# A minibinder against an anti-sigma factor antagonist from Umezawaea

The binder covered a mostly helical surface of an anti-sigma factor antagonist from Umezawaea, where hydrophobic side chains lay among polar and charged ones. None of the binders described here was made or assayed, and all structures and effects on binding are computed predictions.

Target sequence: MSEGSATPNTAVITTEYRGDVPVVHCSGEVDMLSAAELGEEFDRLLESGPPAVVIDLGEVAFFGSSGISALVDAQKGADGHGIRLAVVTKGRPVLRPLESTLVDRVLTLCATVDEALEATARPDDAVSR

Starting binder sequence: PPWYKLLVKLVDYAKDQGNKELMYEVVKHYAEQDDKEEVKSLLRKYAKENGDEELLKIVEEVN

One side of the target site ran from Ser65 to Asp79 and included Ile68, Val72 and the charged Asp73 and Lys76. The other ran from Ser100 to Val106, with Leu102 in a loop and Arg105 supplying a positive charge. The 63-residue binder laid its first helix across both stretches and its second against the latter. Each trial applied one or more substitutions to the best design so far, called the reference, and was compared with it.

## 1. Leu6 to Ile and Asp34 to Tyr

Changing the binder's Leu6 to Ile and Asp34 to Tyr was predicted to strengthen binding. In the first helix, Leu6 had rested against the target's Ile68, Thr101 and Val103. Ile, which branches closer to the backbone, kept Ile68 and Thr101 but exchanged Val103 for Ser65. Meanwhile, the binder's Leu10 gained contact with the target's Leu102, and its Leu22 drew away from the target's Arg105.

Position 34, in a loop, had no lasting contact with the target as either Asp or Tyr. Repacking around position 6 was therefore a plausible explanation, but neither substitution was tried alone. Both entered the reference.

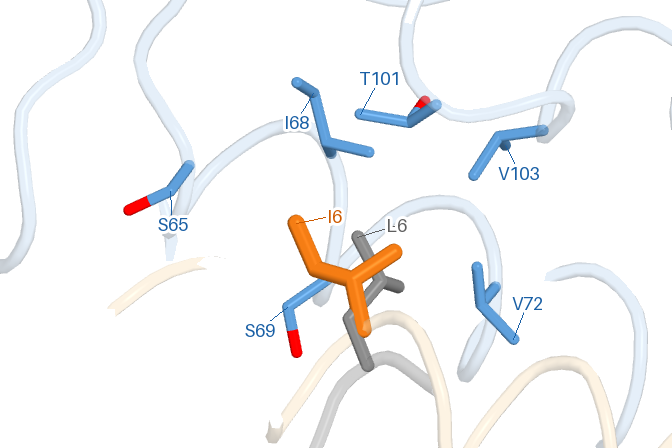
Leu6 to Ile near the target's Ser65, Ile68, Thr101 and Val103, with the old side chain in gray, the new one in orange and target residues in blue. Each close-up shows one of several predicted models, with close polar atoms joined by dashes; only those that persist from model to model count as bonds in the text.

## 2. Glu25 to Gln and Val26 to Ala

With Glu25 changed to Gln and Val26 to Ala in the binder's second helix, predicted affinity was essentially unchanged. Glu25 had only grazed the target's Leu102 and Arg105 in this reference, whereas Gln formed a hydrogen bond with Arg105. Position 26 brushed Leu102 as either Val or Ala, and the binder's Leu10 lost its packing against the target's Val103. A neutral amide could apparently partner the arginine, although gains and losses may have cancelled. The reference stayed as it was.

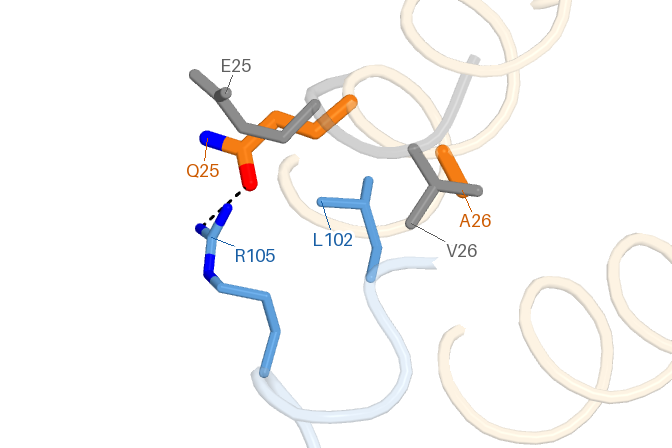
Glu25 to Gln and Val26 to Ala, with the target's Leu102 and Arg105.

## 3. Leu22 to Ala and Tyr30 to Met

Substituting Leu22 to Ala and Tyr30 to Met, both in the second helix, was predicted to be severely damaging. Leu22 had lightly touched the target's Arg105 and Val106, while Tyr30 had packed against Thr101 and hydrogen-bonded to its backbone. The variant could not be placed on the target with confidence, so its contacts could not be read. Met lacks tyrosine's ring and hydroxyl, and Ala offers less hydrophobic surface than Leu, so either loss could have contributed. Neither substitution was kept.

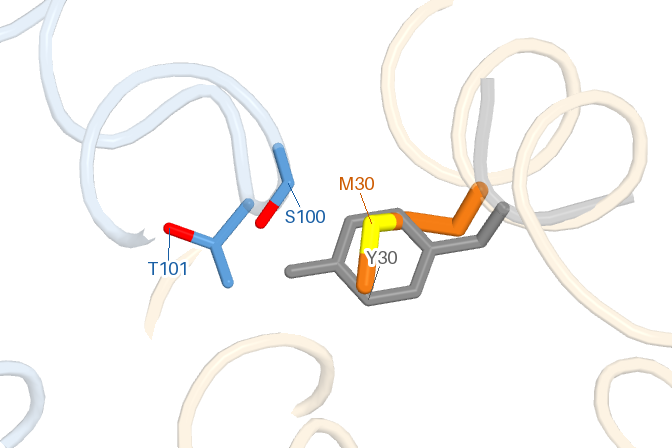
Tyr30 to Met, with the target's Ser100 and Thr101.

## 4. Lys5 to Val

Predicted affinity was higher after Lys5 to Val in the binder's first helix. Both side chains made only glancing contact with the target's Ser69, so the contacts did not explain the gain. Removing a flexible, charged side chain from the rim of the interface may have helped indirectly. Val5 was carried forward.

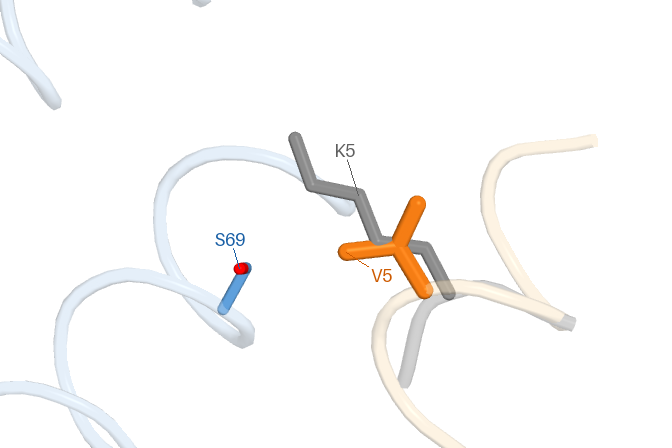
Lys5 to Val beside the target's Ser69.

## 5. Tyr30 to Leu

Tyr30 to Leu in the binder was predicted to weaken binding greatly. Leu lost both the packing against the target's Thr101 and the hydrogen bond to its backbone, and only skimmed Ser100. This suggested that hydrophobic character was not enough here: a backbone group needs a polar partner, which a shorter, purely aliphatic side chain cannot supply. The reference kept Tyr30.

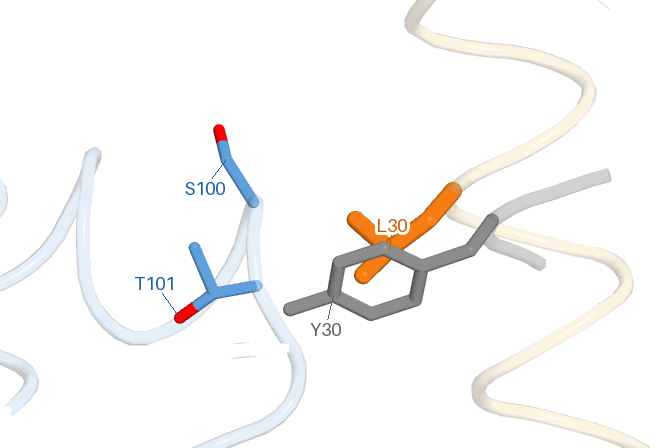
Tyr30 to Leu, with the target's Ser100 and Thr101.

## 6. Tyr13 to Gln

Tyr13 to Gln, in the first helix, was predicted to be advantageous. Tyr had lain against the target's Gln75, Lys76, Asp79 and Val106 and hydrogen-bonded to Asp79. Gln kept that hydrogen bond and all of the packing except that against Asp79.

Elsewhere in the binder, Gln17 now packed against the target's Val106 and hydrogen-bonded to its backbone, and Val26 settled onto Leu102, although Ile6 lost contact with Thr101. The slimmer side chain may have let its neighbors approach the target more closely while still donating a hydrogen bond to the carboxylate. This design became the reference.

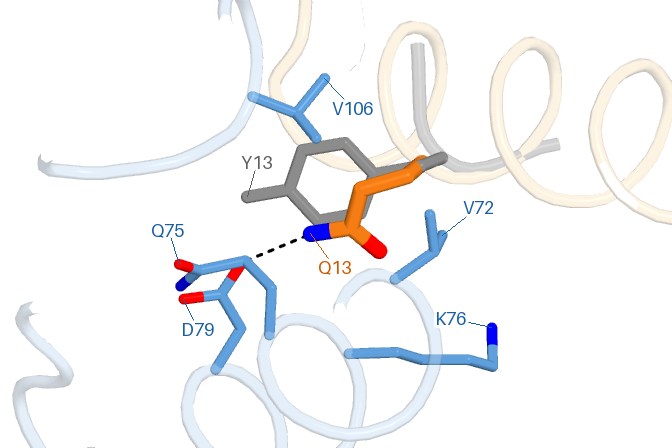
Tyr13 to Gln among the target's Val72, Gln75, Lys76, Asp79 and Val106.

## 7. Leu22 to Phe and Val26 to Ile

Predicted affinity was lower with Leu22 to Phe and Val26 to Ile in the second helix. Leu22 had packed against the target's Arg105 in this reference, and Phe reached Val106 as well. Ile26, however, made only marginal contact with Leu102, where Val had packed properly.

The binder's first helix also suffered. Gln13 lost its contact with the target's Lys76 and its hydrogen bond to Asp79, and Asp16 lost its salt bridge to Lys76. The added bulk may have shifted the binder, though the effect could not be assigned to either substitution. Both were discarded.

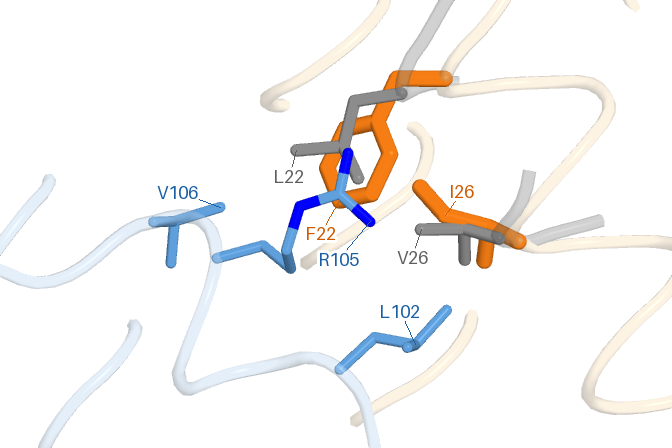
Leu22 to Phe and Val26 to Ile, with the target's Leu102, Arg105 and Val106.

## 8. Ile58 to Val

Ile58 to Val was predicted to be harmless, but brought no clear gain. The position lay in the binder's fourth helix, and neither side chain made a persistent contact with the target. Removing one methyl group away from the interface presumably left the binding surface undisturbed. The reference retained Ile58.

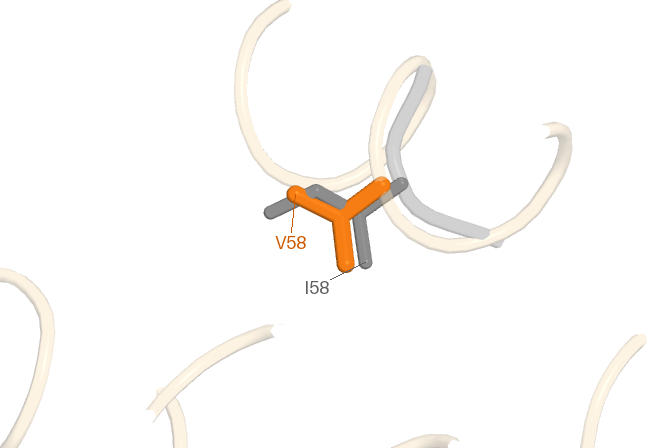
Ile58 to Val, with no target residue near enough to be drawn.

## 9. His29 to Lys

In the second helix, His29 to Lys was predicted to be tolerated, with about the same affinity. His had packed against the target's Leu102 and hydrogen-bonded to the backbone of Ser100. Lys kept the packing, probably through its aliphatic stem, but lost the hydrogen bond. That bond thus seemed dispensable as long as Leu102 stayed covered. His29 remained in the reference.

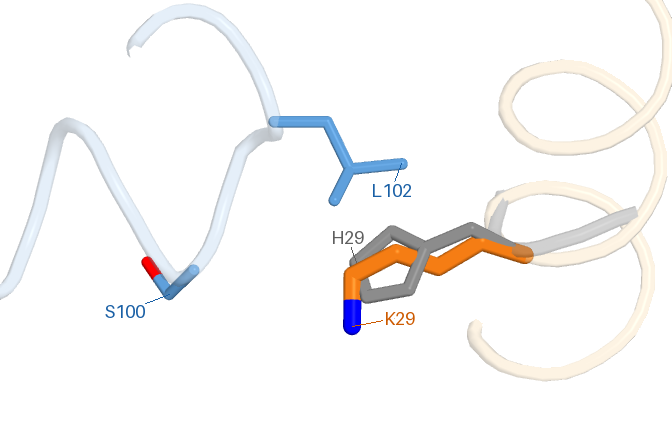
His29 to Lys, with the target's Ser100 and Leu102.

## 10. Gln13 to Asp and Gln17 to Glu

Together, Gln13 to Asp and Gln17 to Glu in the first helix were predicted to be very harmful. Gln13 had hydrogen-bonded to the target's Asp79 and packed against Gln75, Lys76 and Val106, while Gln17 had engaged Val106 through packing and a backbone hydrogen bond. These contacts disappeared, and both new carboxylates sat close to Asp79. Repulsion between like charges and the loss of the amide donors were the likely causes, although each substitution's share was unknown. Both glutamines stayed.

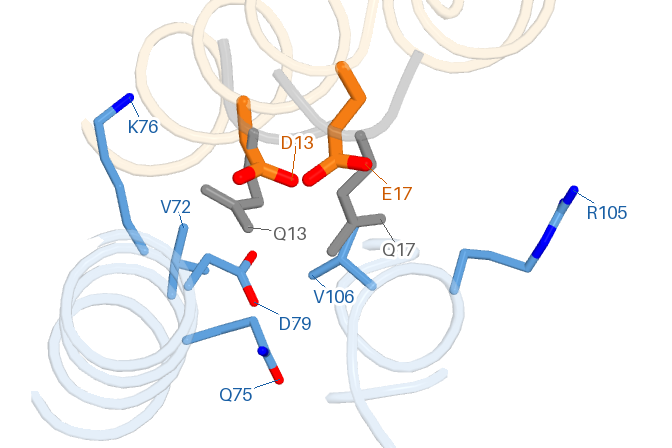
Gln13 to Asp and Gln17 to Glu, with target residues including Lys76, Asp79 and Val106.

## 11. Val26 to Phe

The binder's Val26 to Phe was predicted to weaken binding sharply. Val had packed against the target's Leu102, and Phe extended to Arg105 and Val106 too. At the same time, the binder's Leu10 lost contact with the target's Leu102, Gln13 lost Lys76, and Gln17 lost its hydrogen bond to the backbone of Val106.

The ring appeared to gain its contacts by displacing those of the first helix. A preference for small side chains here also fitted the paired trials, in which the design with Ala26 held level and the one with Ile26 fell back. Val26 was retained.

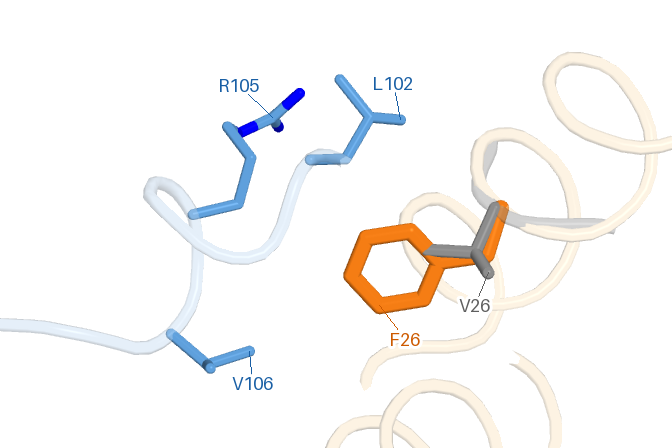
Val26 to Phe against the target's Leu102, Arg105 and Val106.

## 12. Leu10 to Phe

Predicted affinity was far lower for Leu10 to Phe in the first helix. Leu had nestled among the target's Leu102, Val103 and Val106, at the hydrophobic center of the interface. With Phe, no reliable binding arrangement emerged. The larger, rigid ring probably did not fit a space that Leu already filled, and the substitution was dropped.

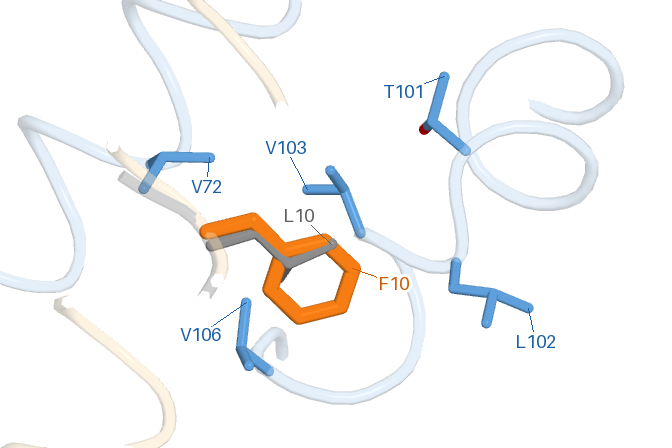
Leu10 to Phe, with the target's Val72, Thr101, Leu102, Val103 and Val106.

## 13. Tyr30 to Ser

Changing the binder's Tyr30 to Ser was predicted to be damaging. Where Tyr had packed against the target's Thr101 and bonded to its backbone, Ser made no stable contact. It still carried a hydroxyl, but apparently on too short a side chain to span the gap. The reference was unchanged.

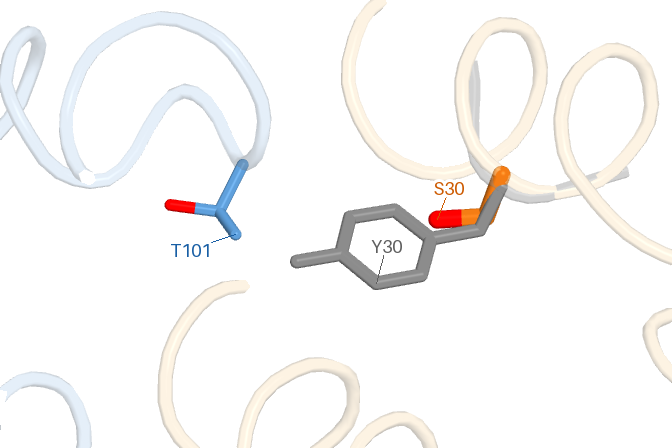
Tyr30 to Ser near the target's Thr101.

## 14. Glu25 to Trp

Glu25 to Trp, in the second helix, was predicted to weaken binding substantially. In this reference Glu25 formed a salt bridge with the target's Arg105. Trp gave that up for a faint contact with Leu102. Because the earlier design with Gln25 had kept a hydrogen bond to Arg105 and held level, the position seemed to need a polar partner for the arginine more than a negative charge as such. The bulk of Trp may have added to the cost. Glu25 was kept.

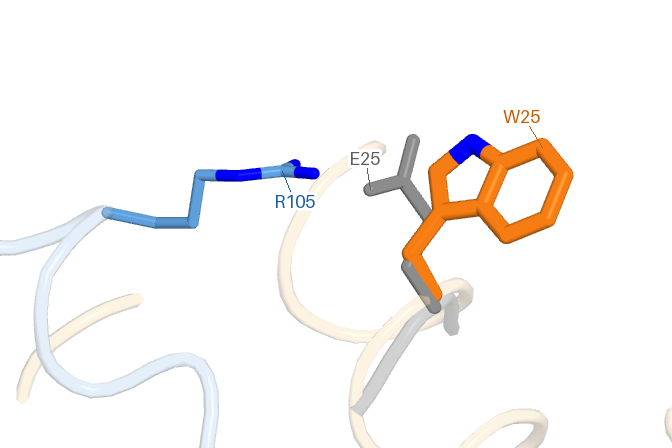
Glu25 to Trp beside the target's Arg105.

## 15. Tyr30 to His

With the binder's Tyr30 changed to His, predicted affinity was lower. His only grazed the target's Thr101 and did not reproduce the backbone hydrogen bond. Although aromatic and able to donate a hydrogen bond, it is shorter than Tyr, which again pointed to the importance of reach. The substitution was not adopted.

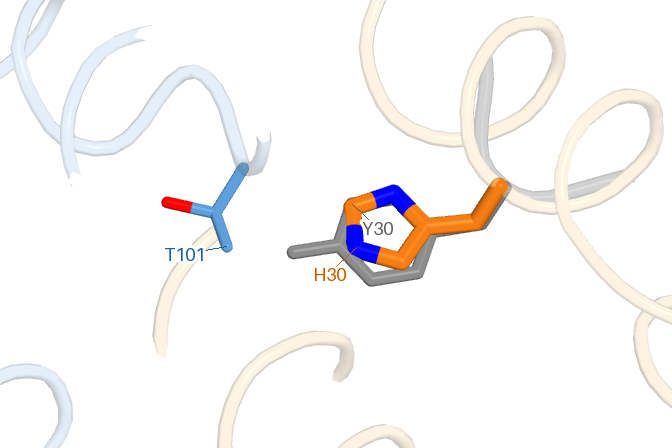
Tyr30 to His near the target's Thr101.

## 16. Asp16 to Ala and Tyr30 to Leu

The combination of Asp16 to Ala and Tyr30 to Leu was predicted to be highly damaging. In the first helix Asp16 had formed a salt bridge with the target's Lys76, and in the second Tyr30 had engaged Thr101. Neither replacement kept a regular contact with the target. Tyr30 to Leu alone had caused a large predicted loss in an earlier reference, so this result said little about the value of the salt bridge. Neither substitution was carried forward.

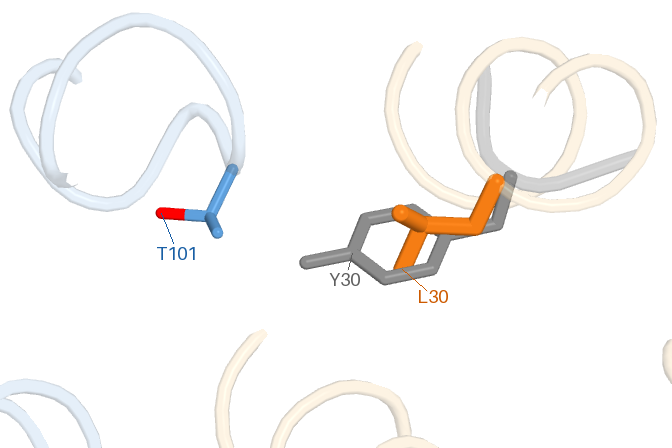
Tyr30 to Leu, with the target's Thr101.

## The best design

The design from trial 6 was the best overall. It carried Lys5 to Val, Leu6 to Ile, Tyr13 to Gln and Asp34 to Tyr. Its predicted affinity was far higher than that of the starting binder, and its interface was modelled with confidence.

Final binder sequence: PPWYVILVKLVDQAKDQGNKELMYEVVKHYAEQYDKEEVKSLLRKYAKENGDEELLKIVEEVN

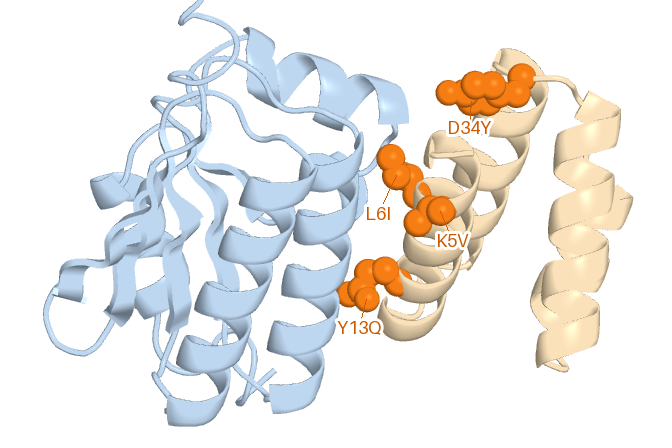
The final complex, with the target in pale blue, the binder in pale orange and the side chains that differ from the start as orange spheres.

## What the predictions favored

The predictions favored a closely fitted aliphatic center, with the binder's Leu10 against the target's Leu102, Val103 and Val106, and a small residue such as Val26 against Leu102. Ile6 extended the packing to the target's Ser65, Ile68 and Ser69, though it was introduced only together with Tyr34. Val was preferred to Lys at binder position 5, for reasons the contacts did not reveal.

Around that center, the favored side chains matched the target's polar groups. Binder position 30 did best with Tyr, the only residue tried that was seen to reach the backbone of the target's Thr101. Neutral amides suited positions 13 and 17, where they bonded to the target's Asp79 and the backbone of Val106. Position 25 called for a partner for the target's Arg105, such as Glu or probably Gln, while position 29 accepted His or Lys against Leu102. The binder's Lys9 and Asp16 formed salt bridges with the target's Asp73 and Lys76, and Leu22 packed against Arg105, but none of these was varied alone.

The predictions argued against large aromatic side chains at binder positions 10, 25 and 26, a pair of acidic residues near the target's Asp79, and any of the tried replacements for Tyr30. Extra contacts from a bulkier residue did not pay off when they came with losses along the binder's first helix.